The target is a HIT domain-containing protein.

Target sequence: MENCIFCKIVKGELPSHKVYEDGNFLAFLSINPESPGHTVVIPKAHYRWVWNVPNAGEYFEIAKKIALALEKAFETDFILSKIIGEEVPHAHIWVYPGESPSQSFGESSKKDFVGNAEKIKRSIESRK

Starting minibinder sequence: SMSLEELFKLFLQKGDDLEEKKKILDQMVQYIKENPDPSDEELEIIQEAFALVNRLEAEEERAAQ

All structures here are computed rather than measured, so read every effect on binding as a prediction.

The first trial makes K22->L and A51->T in the starting binder, where K22 only grazes target N3 and A51 rests against target E87. The claim is that this variant binds better than its parent, meaning the best design so far. Agree or disagree?

Disagree; predicted binding is about equal, and the parent stays. L22 still only grazes N3, T51 still meets E87, and binder E57 gains packing against N3. Neither new side chain seems to offer much that the old one lacked.

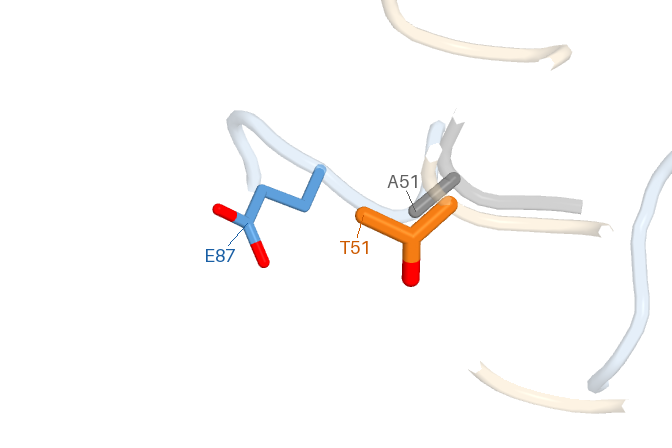
A51->T beside target E87, with the old side chain gray, the new one orange and the target's residues blue. The close-ups each come from a single predicted structure, whose polar contacts are dashed; the text goes by what most predictions agree on, which may be fewer bonds.

Binder E44, on helix 3, lies against target I31 and forms a salt bridge with target K111, while binder A51 touches target E87. Relative to the parent, would E44->F with A51->G be expected to raise or lower binding?

Lower it, most likely, so both are dropped. F44 touches target I31 and N32 but cannot pair with K111, and G51 hardly reaches E87. Binder K33 also loses its salt bridge to target E13, and binder F50 its contact with target L14. Glycine may loosen the helix, but the two mutations are not tested separately.

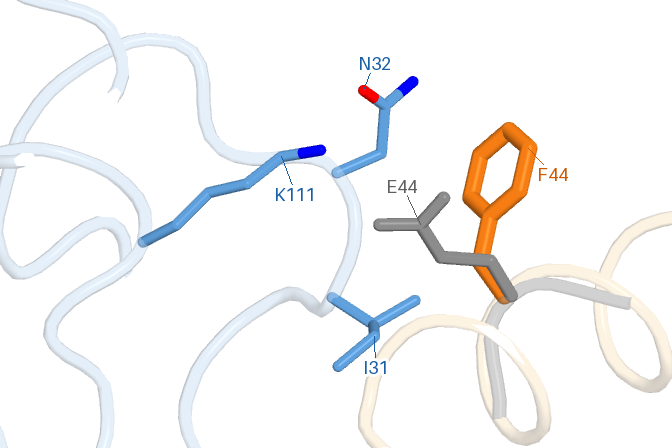
E44->F with target I31, N32 and K111.

On helix 2, binder K33 lies along target E13 and makes a salt bridge with it. Is K33->E affinity-enhancing, affinity-reducing or neutral in the prediction?

It is predicted to be affinity-reducing and is not kept. The variant cannot be placed on the target with confidence, so its contacts are unknown. Reversing the charge probably turns attraction to E13 into repulsion.

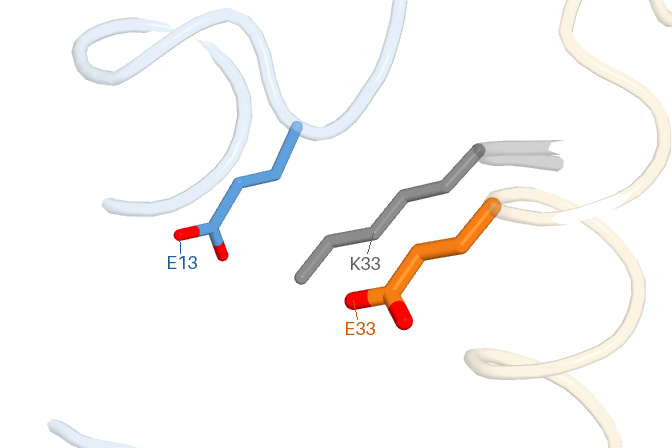
K33->E with target E13.

E44->I replaces the binder glutamate that touches target I31 and pairs with target K111. Suppose someone claims that this improves on the parent. Agree or disagree?

Disagree; the two are computed to bind about equally, and E44 stays. Isoleucine keeps the contact with I31 and gives up the salt bridge. That suggests the charge pair is worth little here, or that hydrophobic packing makes up for it.

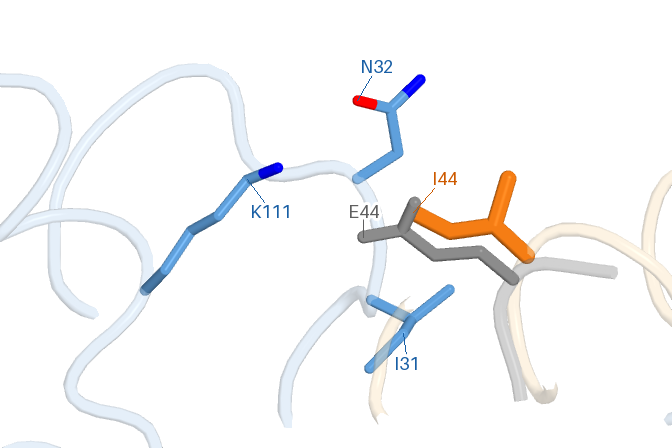
E44->I with target I31, N32 and K111.

Binder D40 hydrogen-bonds to target H17 and touches target I31 and F113. Farther along helix 3, N54 hydrogen-bonds to the backbone of target E87 and rests on target P89. Would D40->S with N54->Q be expected to raise or lower binding?

Lower it, according to the prediction, and the parent stands. S40 has no lasting contact with the target, while Q54 keeps P89 but loses the backbone bond. Serine may be too short and glutamine too long for the original partners, and either could account for the decline.

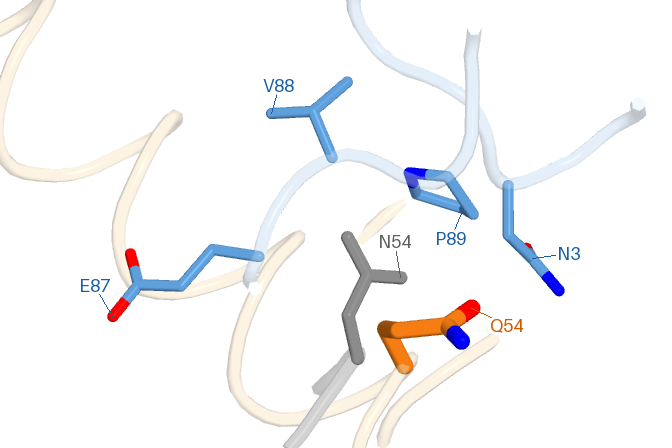
N54->Q with target N3, E87, V88 and P89.

I46->F and N54->S come together in helix 3. Binder I46 only brushes target I5 and L14, and N54 contacts the target's E87 backbone and P89. How would you classify the variant: enhancing, reducing or neutral?

Strongly affinity-reducing, as modelled, so neither mutation is retained. No reliable bound arrangement emerges. The larger ring might crowd the interface, or serine might fall short of the E87 backbone, but there are no contacts to decide between these ideas.

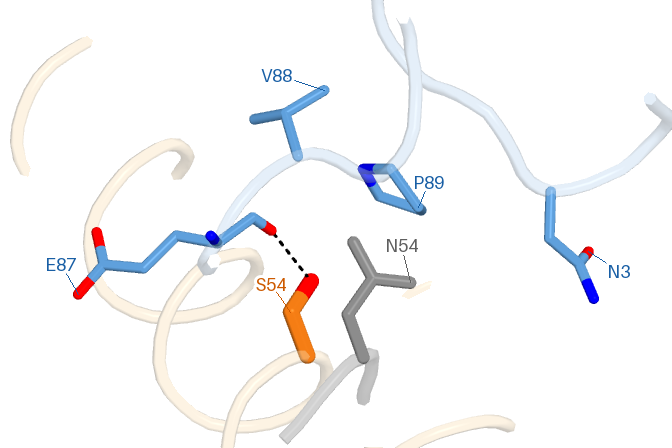
N54->S with target N3, E87, V88 and P89.

Binder F50, in the middle of helix 3, nestles among target N3, I5, K8 and L14. The claim is that F50->M makes a better binder than the parent. Agree or disagree?

Disagree; it is predicted to bind far worse, and F50 stays. The position of the binder on the target becomes uncertain. Methionine is hydrophobic too, so this site probably depends on the broad, rigid shape of the aromatic ring.

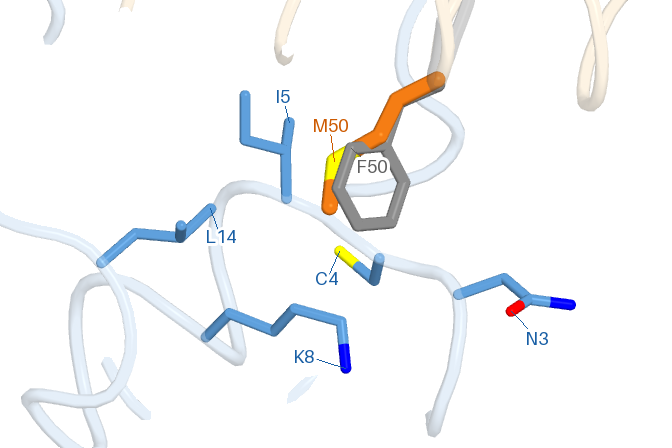
F50->M with target N3, C4, I5, K8 and L14.

One helical turn away, binder Q47 lies against target I5 and I31. Relative to the parent, should Q47->V raise or lower predicted binding?

Neither; it would likely leave binding unchanged, and the parent keeps Q47. Valine touches the same isoleucines. The position appears to supply nonpolar packing, which either side chain can provide, with little need for the glutamine amide.

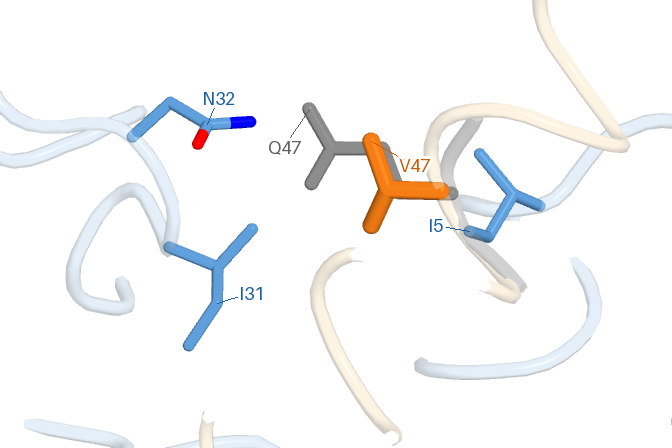
Q47->V with target I5, I31 and N32.

K22->E changes the helix 2 lysine that skims target N3, and A51->L changes the helix 3 alanine that touches target E87. Is the pair affinity-enhancing, affinity-reducing or neutral?

Affinity-enhancing by a large predicted margin, and this variant becomes the parent. E22 hydrogen-bonds to N3, and L51 lies against E87. Binder F50 now reaches target C4, binder E57 gains packing against N3, and binder N54 moves its hydrogen bond from the E87 backbone to the N3 backbone. A closer fit around the target's N-terminus and more bulk at position 51 may both help, though this trial alone cannot divide the credit.

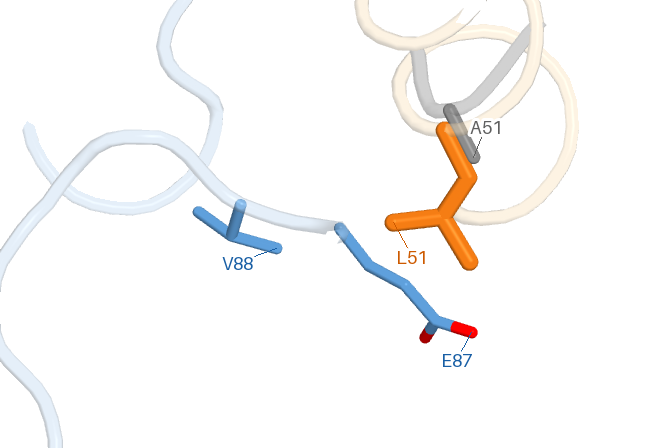
A51->L with target E87 and V88.

In the new parent, E44 still touches target I31 and pairs with target K111. The claim is that the E44->Q variant is a better binder. Agree or disagree?

Agree; it is predicted to bind better, and Q44 is carried forward. Glutamine stays against I31 and trades the salt bridge for a hydrogen bond to the I31 backbone. Its amide can donate a hydrogen bond, which may explain why it helps where isoleucine makes no difference.

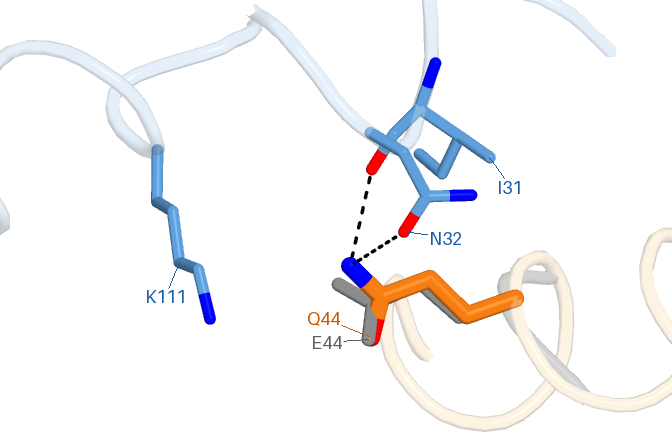
E44->Q with target I31, N32 and K111.

Near the start of helix 3, binder D40 bonds to target H17 and sits against target I31 and F113. Would D40->I be expected to raise or lower binding relative to the parent?

Neither; computed binding is about the same, and D40 remains. I40 keeps only F113, while binder V29 loses target K8 and binder Q47 loses I31. Hydrophobic contact with F113 may compensate, but the contacts do not really explain why these losses cost so little.

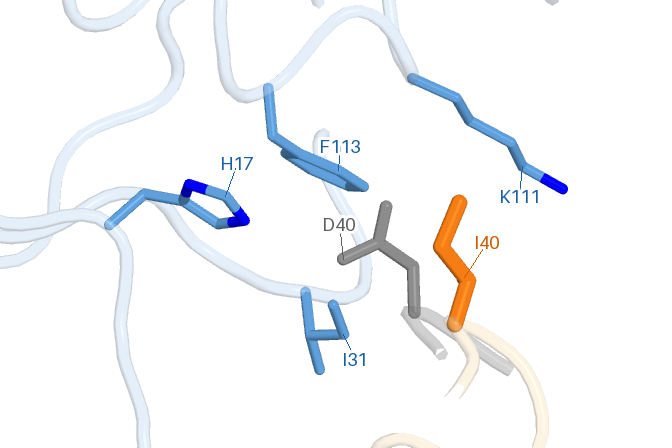
D40->I with target H17, I31, K111 and F113.

Binder L43, also on helix 3, rests on target P15 and I31. Would you class L43->E as enhancing, reducing or neutral for affinity?

Reducing, with a large predicted loss, so L43 stays. Glutamate still reaches P15 and I31, although binder D40 loses touch with I31. The likely cost is stripping water from a charged group to place it against nonpolar side chains. A contact can persist even when its chemistry is unfavorable.

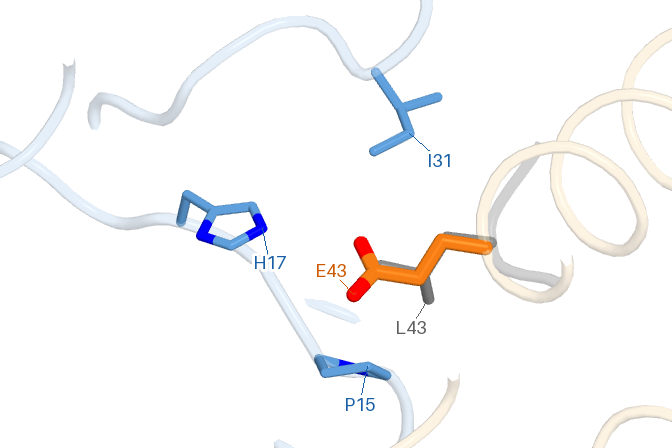
L43->E with target P15, H17 and I31.

The parent's F50 is surrounded by target N3, C4, I5, K8 and L14. Someone claims that F50->V improves binding. Agree or disagree?

Disagree; modelled binding is far worse, and the mutation is discarded. There is no trustworthy placement of this variant to inspect. Valine is probably too small to fill the space the ring occupies, and as with methionine, hydrophobic character alone seems insufficient.

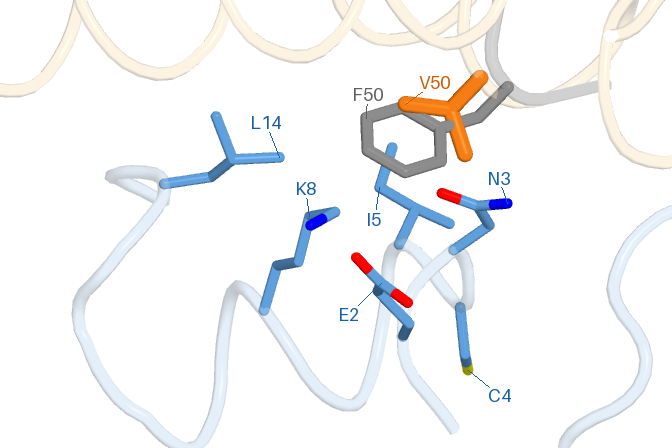
F50->V with target E2, N3, C4, I5, K8 and L14.

Binder R55 extends from helix 3 to form a salt bridge with target E87. Relative to the parent, would R55->S raise or lower binding?

Neither; binding is expected to stay about level, and the parent is unchanged. Serine makes no persistent contact with the target. The salt bridge apparently adds little, as often happens when water competes for both charges.

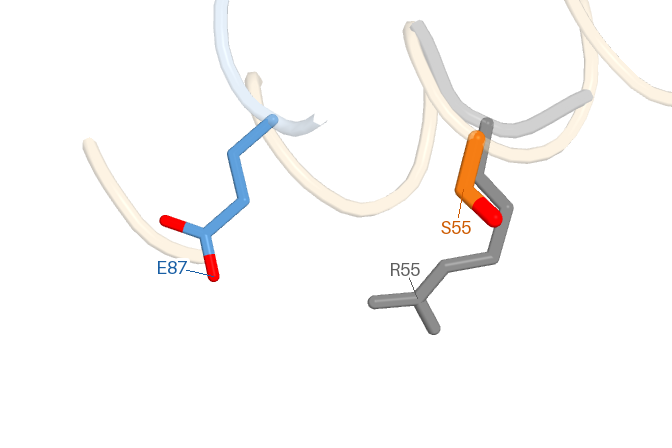
R55->S with target E87.

Binder E22, on helix 2, hydrogen-bonds to target N3. Is the E22->N variant affinity-enhancing, affinity-reducing or neutral?

Affinity-reducing in the prediction, so E22 is retained. N22 still bonds to N3, but binder F50 loses target C4, and binder N54 switches from the N3 backbone back to that of target E87. This undoes part of the rearrangement seen with K22->E and A51->L, suggesting that glutamate's length or charge helps sustain it.

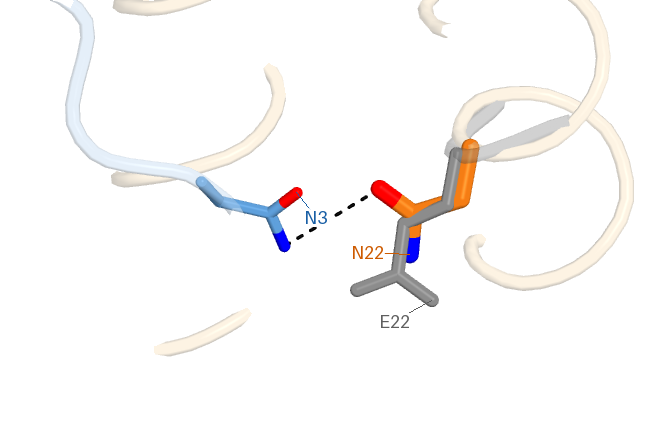
E22->N with target N3.

Binder L51 leans on target E87. The claim is that L51->I gives a better binder than the parent. Agree or disagree?

Agree; computed binding improves, and the I51 variant becomes the parent. Isoleucine also lies against E87, while binder R55 loses its salt bridge to that residue. Branching closer to the backbone may fit this target loop better, but the contacts offer no clear explanation.

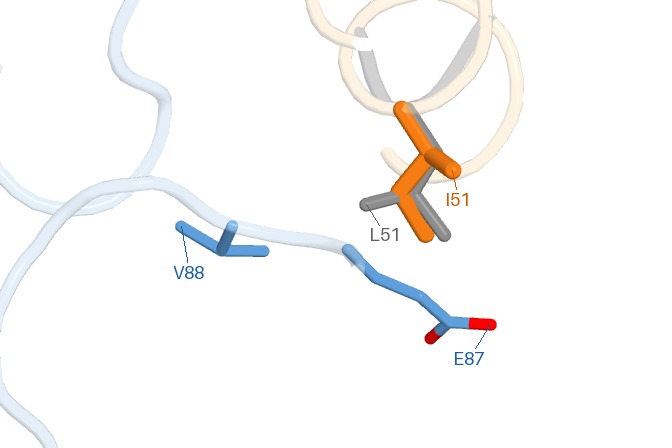
L51->I with target E87 and V88.

Toward the end of helix 3, binder E57 both touches target N3 and hydrogen-bonds to it. Would E57->A be expected to raise or lower binding?

Lower it, most likely, so E57 stays. Alanine has no stable contact with the target in the model. Its methyl group cannot form a hydrogen bond, and the decline probably reflects a weaker polar network around N3.

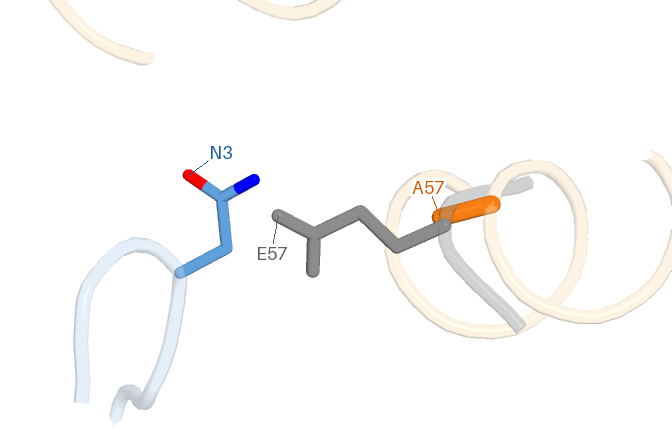
E57->A with target N3.

On helix 2, binder V29 sits against target K8. How should V29->F be classified: affinity-enhancing, affinity-reducing or neutral?

It is predicted to be sharply affinity-reducing and is dropped. The ring reaches target E13 and L14 as well as K8. However, binder K33 loses both its packing and its salt bridge with E13, and binder F50 loses L14. The bulky side chain seems to gain its contacts by displacing its neighbors.

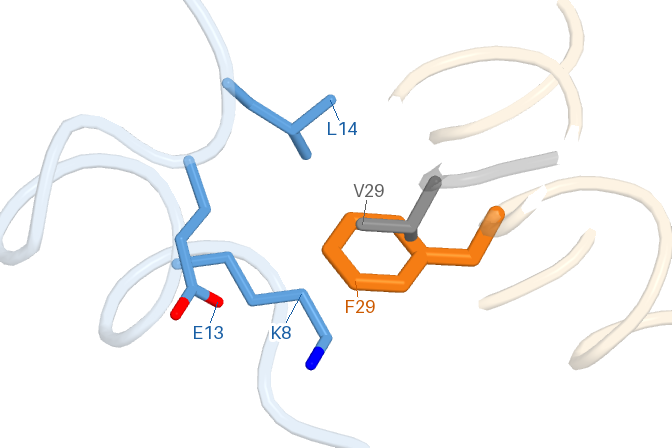
V29->F with target K8, E13 and L14.

Binder I32, on helix 2, touches target L14, whereas E48 on helix 3 has no regular partner on the target. The claim is that I32->F with E48->K betters the parent. Agree or disagree?

Disagree; predicted binding is about equal, and neither is adopted. F32 touches target L14 and P15, K48 remains without a partner, and binder K33 loses its salt bridge to target E13. The added packing and the lost pairing may cancel, or both may be minor.

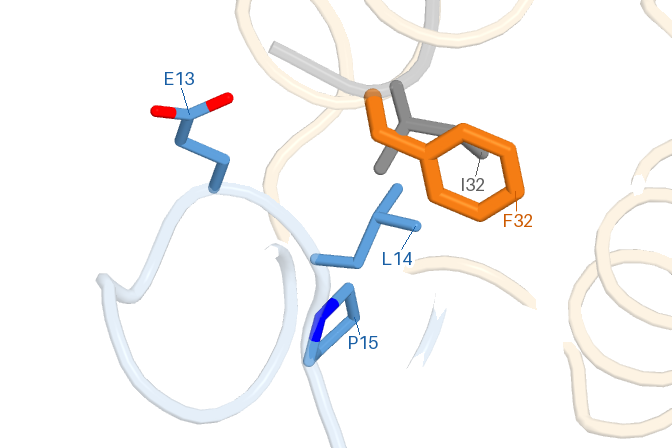
I32->F with target E13, L14 and P15.

The best design overall carries K22->E, E44->Q and A51->I, the last by way of leucine. It is predicted to bind far better than the starting design, and its interface is modelled with confidence.

Final minibinder sequence: SMSLEELFKLFLQKGDDLEEKEKILDQMVQYIKENPDPSDEELQIIQEAFILVNRLEAEEERAAQ

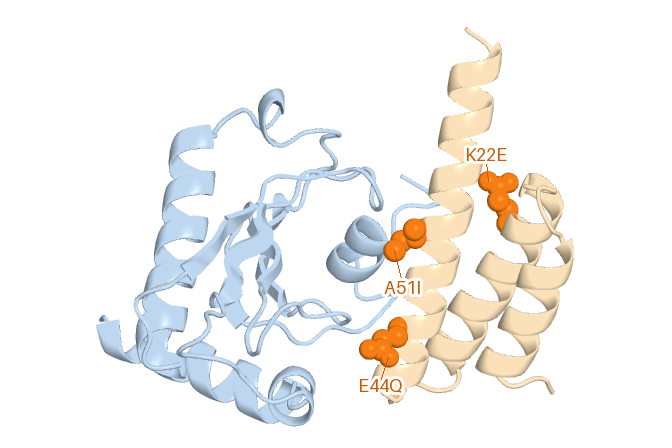
The final complex, with the target pale blue, the binder pale orange and the side chains that differ from the start shown as orange spheres.

The predictions favor a binder that covers the target's nonpolar surface at I5, L14, P15 and I31 with well-fitted side chains. Binder position 50 favors phenylalanine over methionine or valine, and position 43 favors leucine over a charged residue. Position 29 does better with compact valine than with a large ring. At position 51, beside target E87, isoleucine is preferred to leucine.

Around that center, the predictions favor well-placed hydrogen bonds. Binder E22 and E57 engage target N3, and Q44 bonds to the backbone of target I31. Binder N54, which meets the N3 backbone, also looks worth keeping, although it is only ever changed alongside another residue. The salt bridges from binder positions 44 and 55 appear dispensable, and positions 40 and 47 tolerate isoleucine and valine respectively.

For predicted affinity, the changes to avoid are removing the ring at binder position 50, placing a charge at 43, adding bulk at 29, setting an acid at 33 opposite target E13, and shortening the glutamates that reach target N3.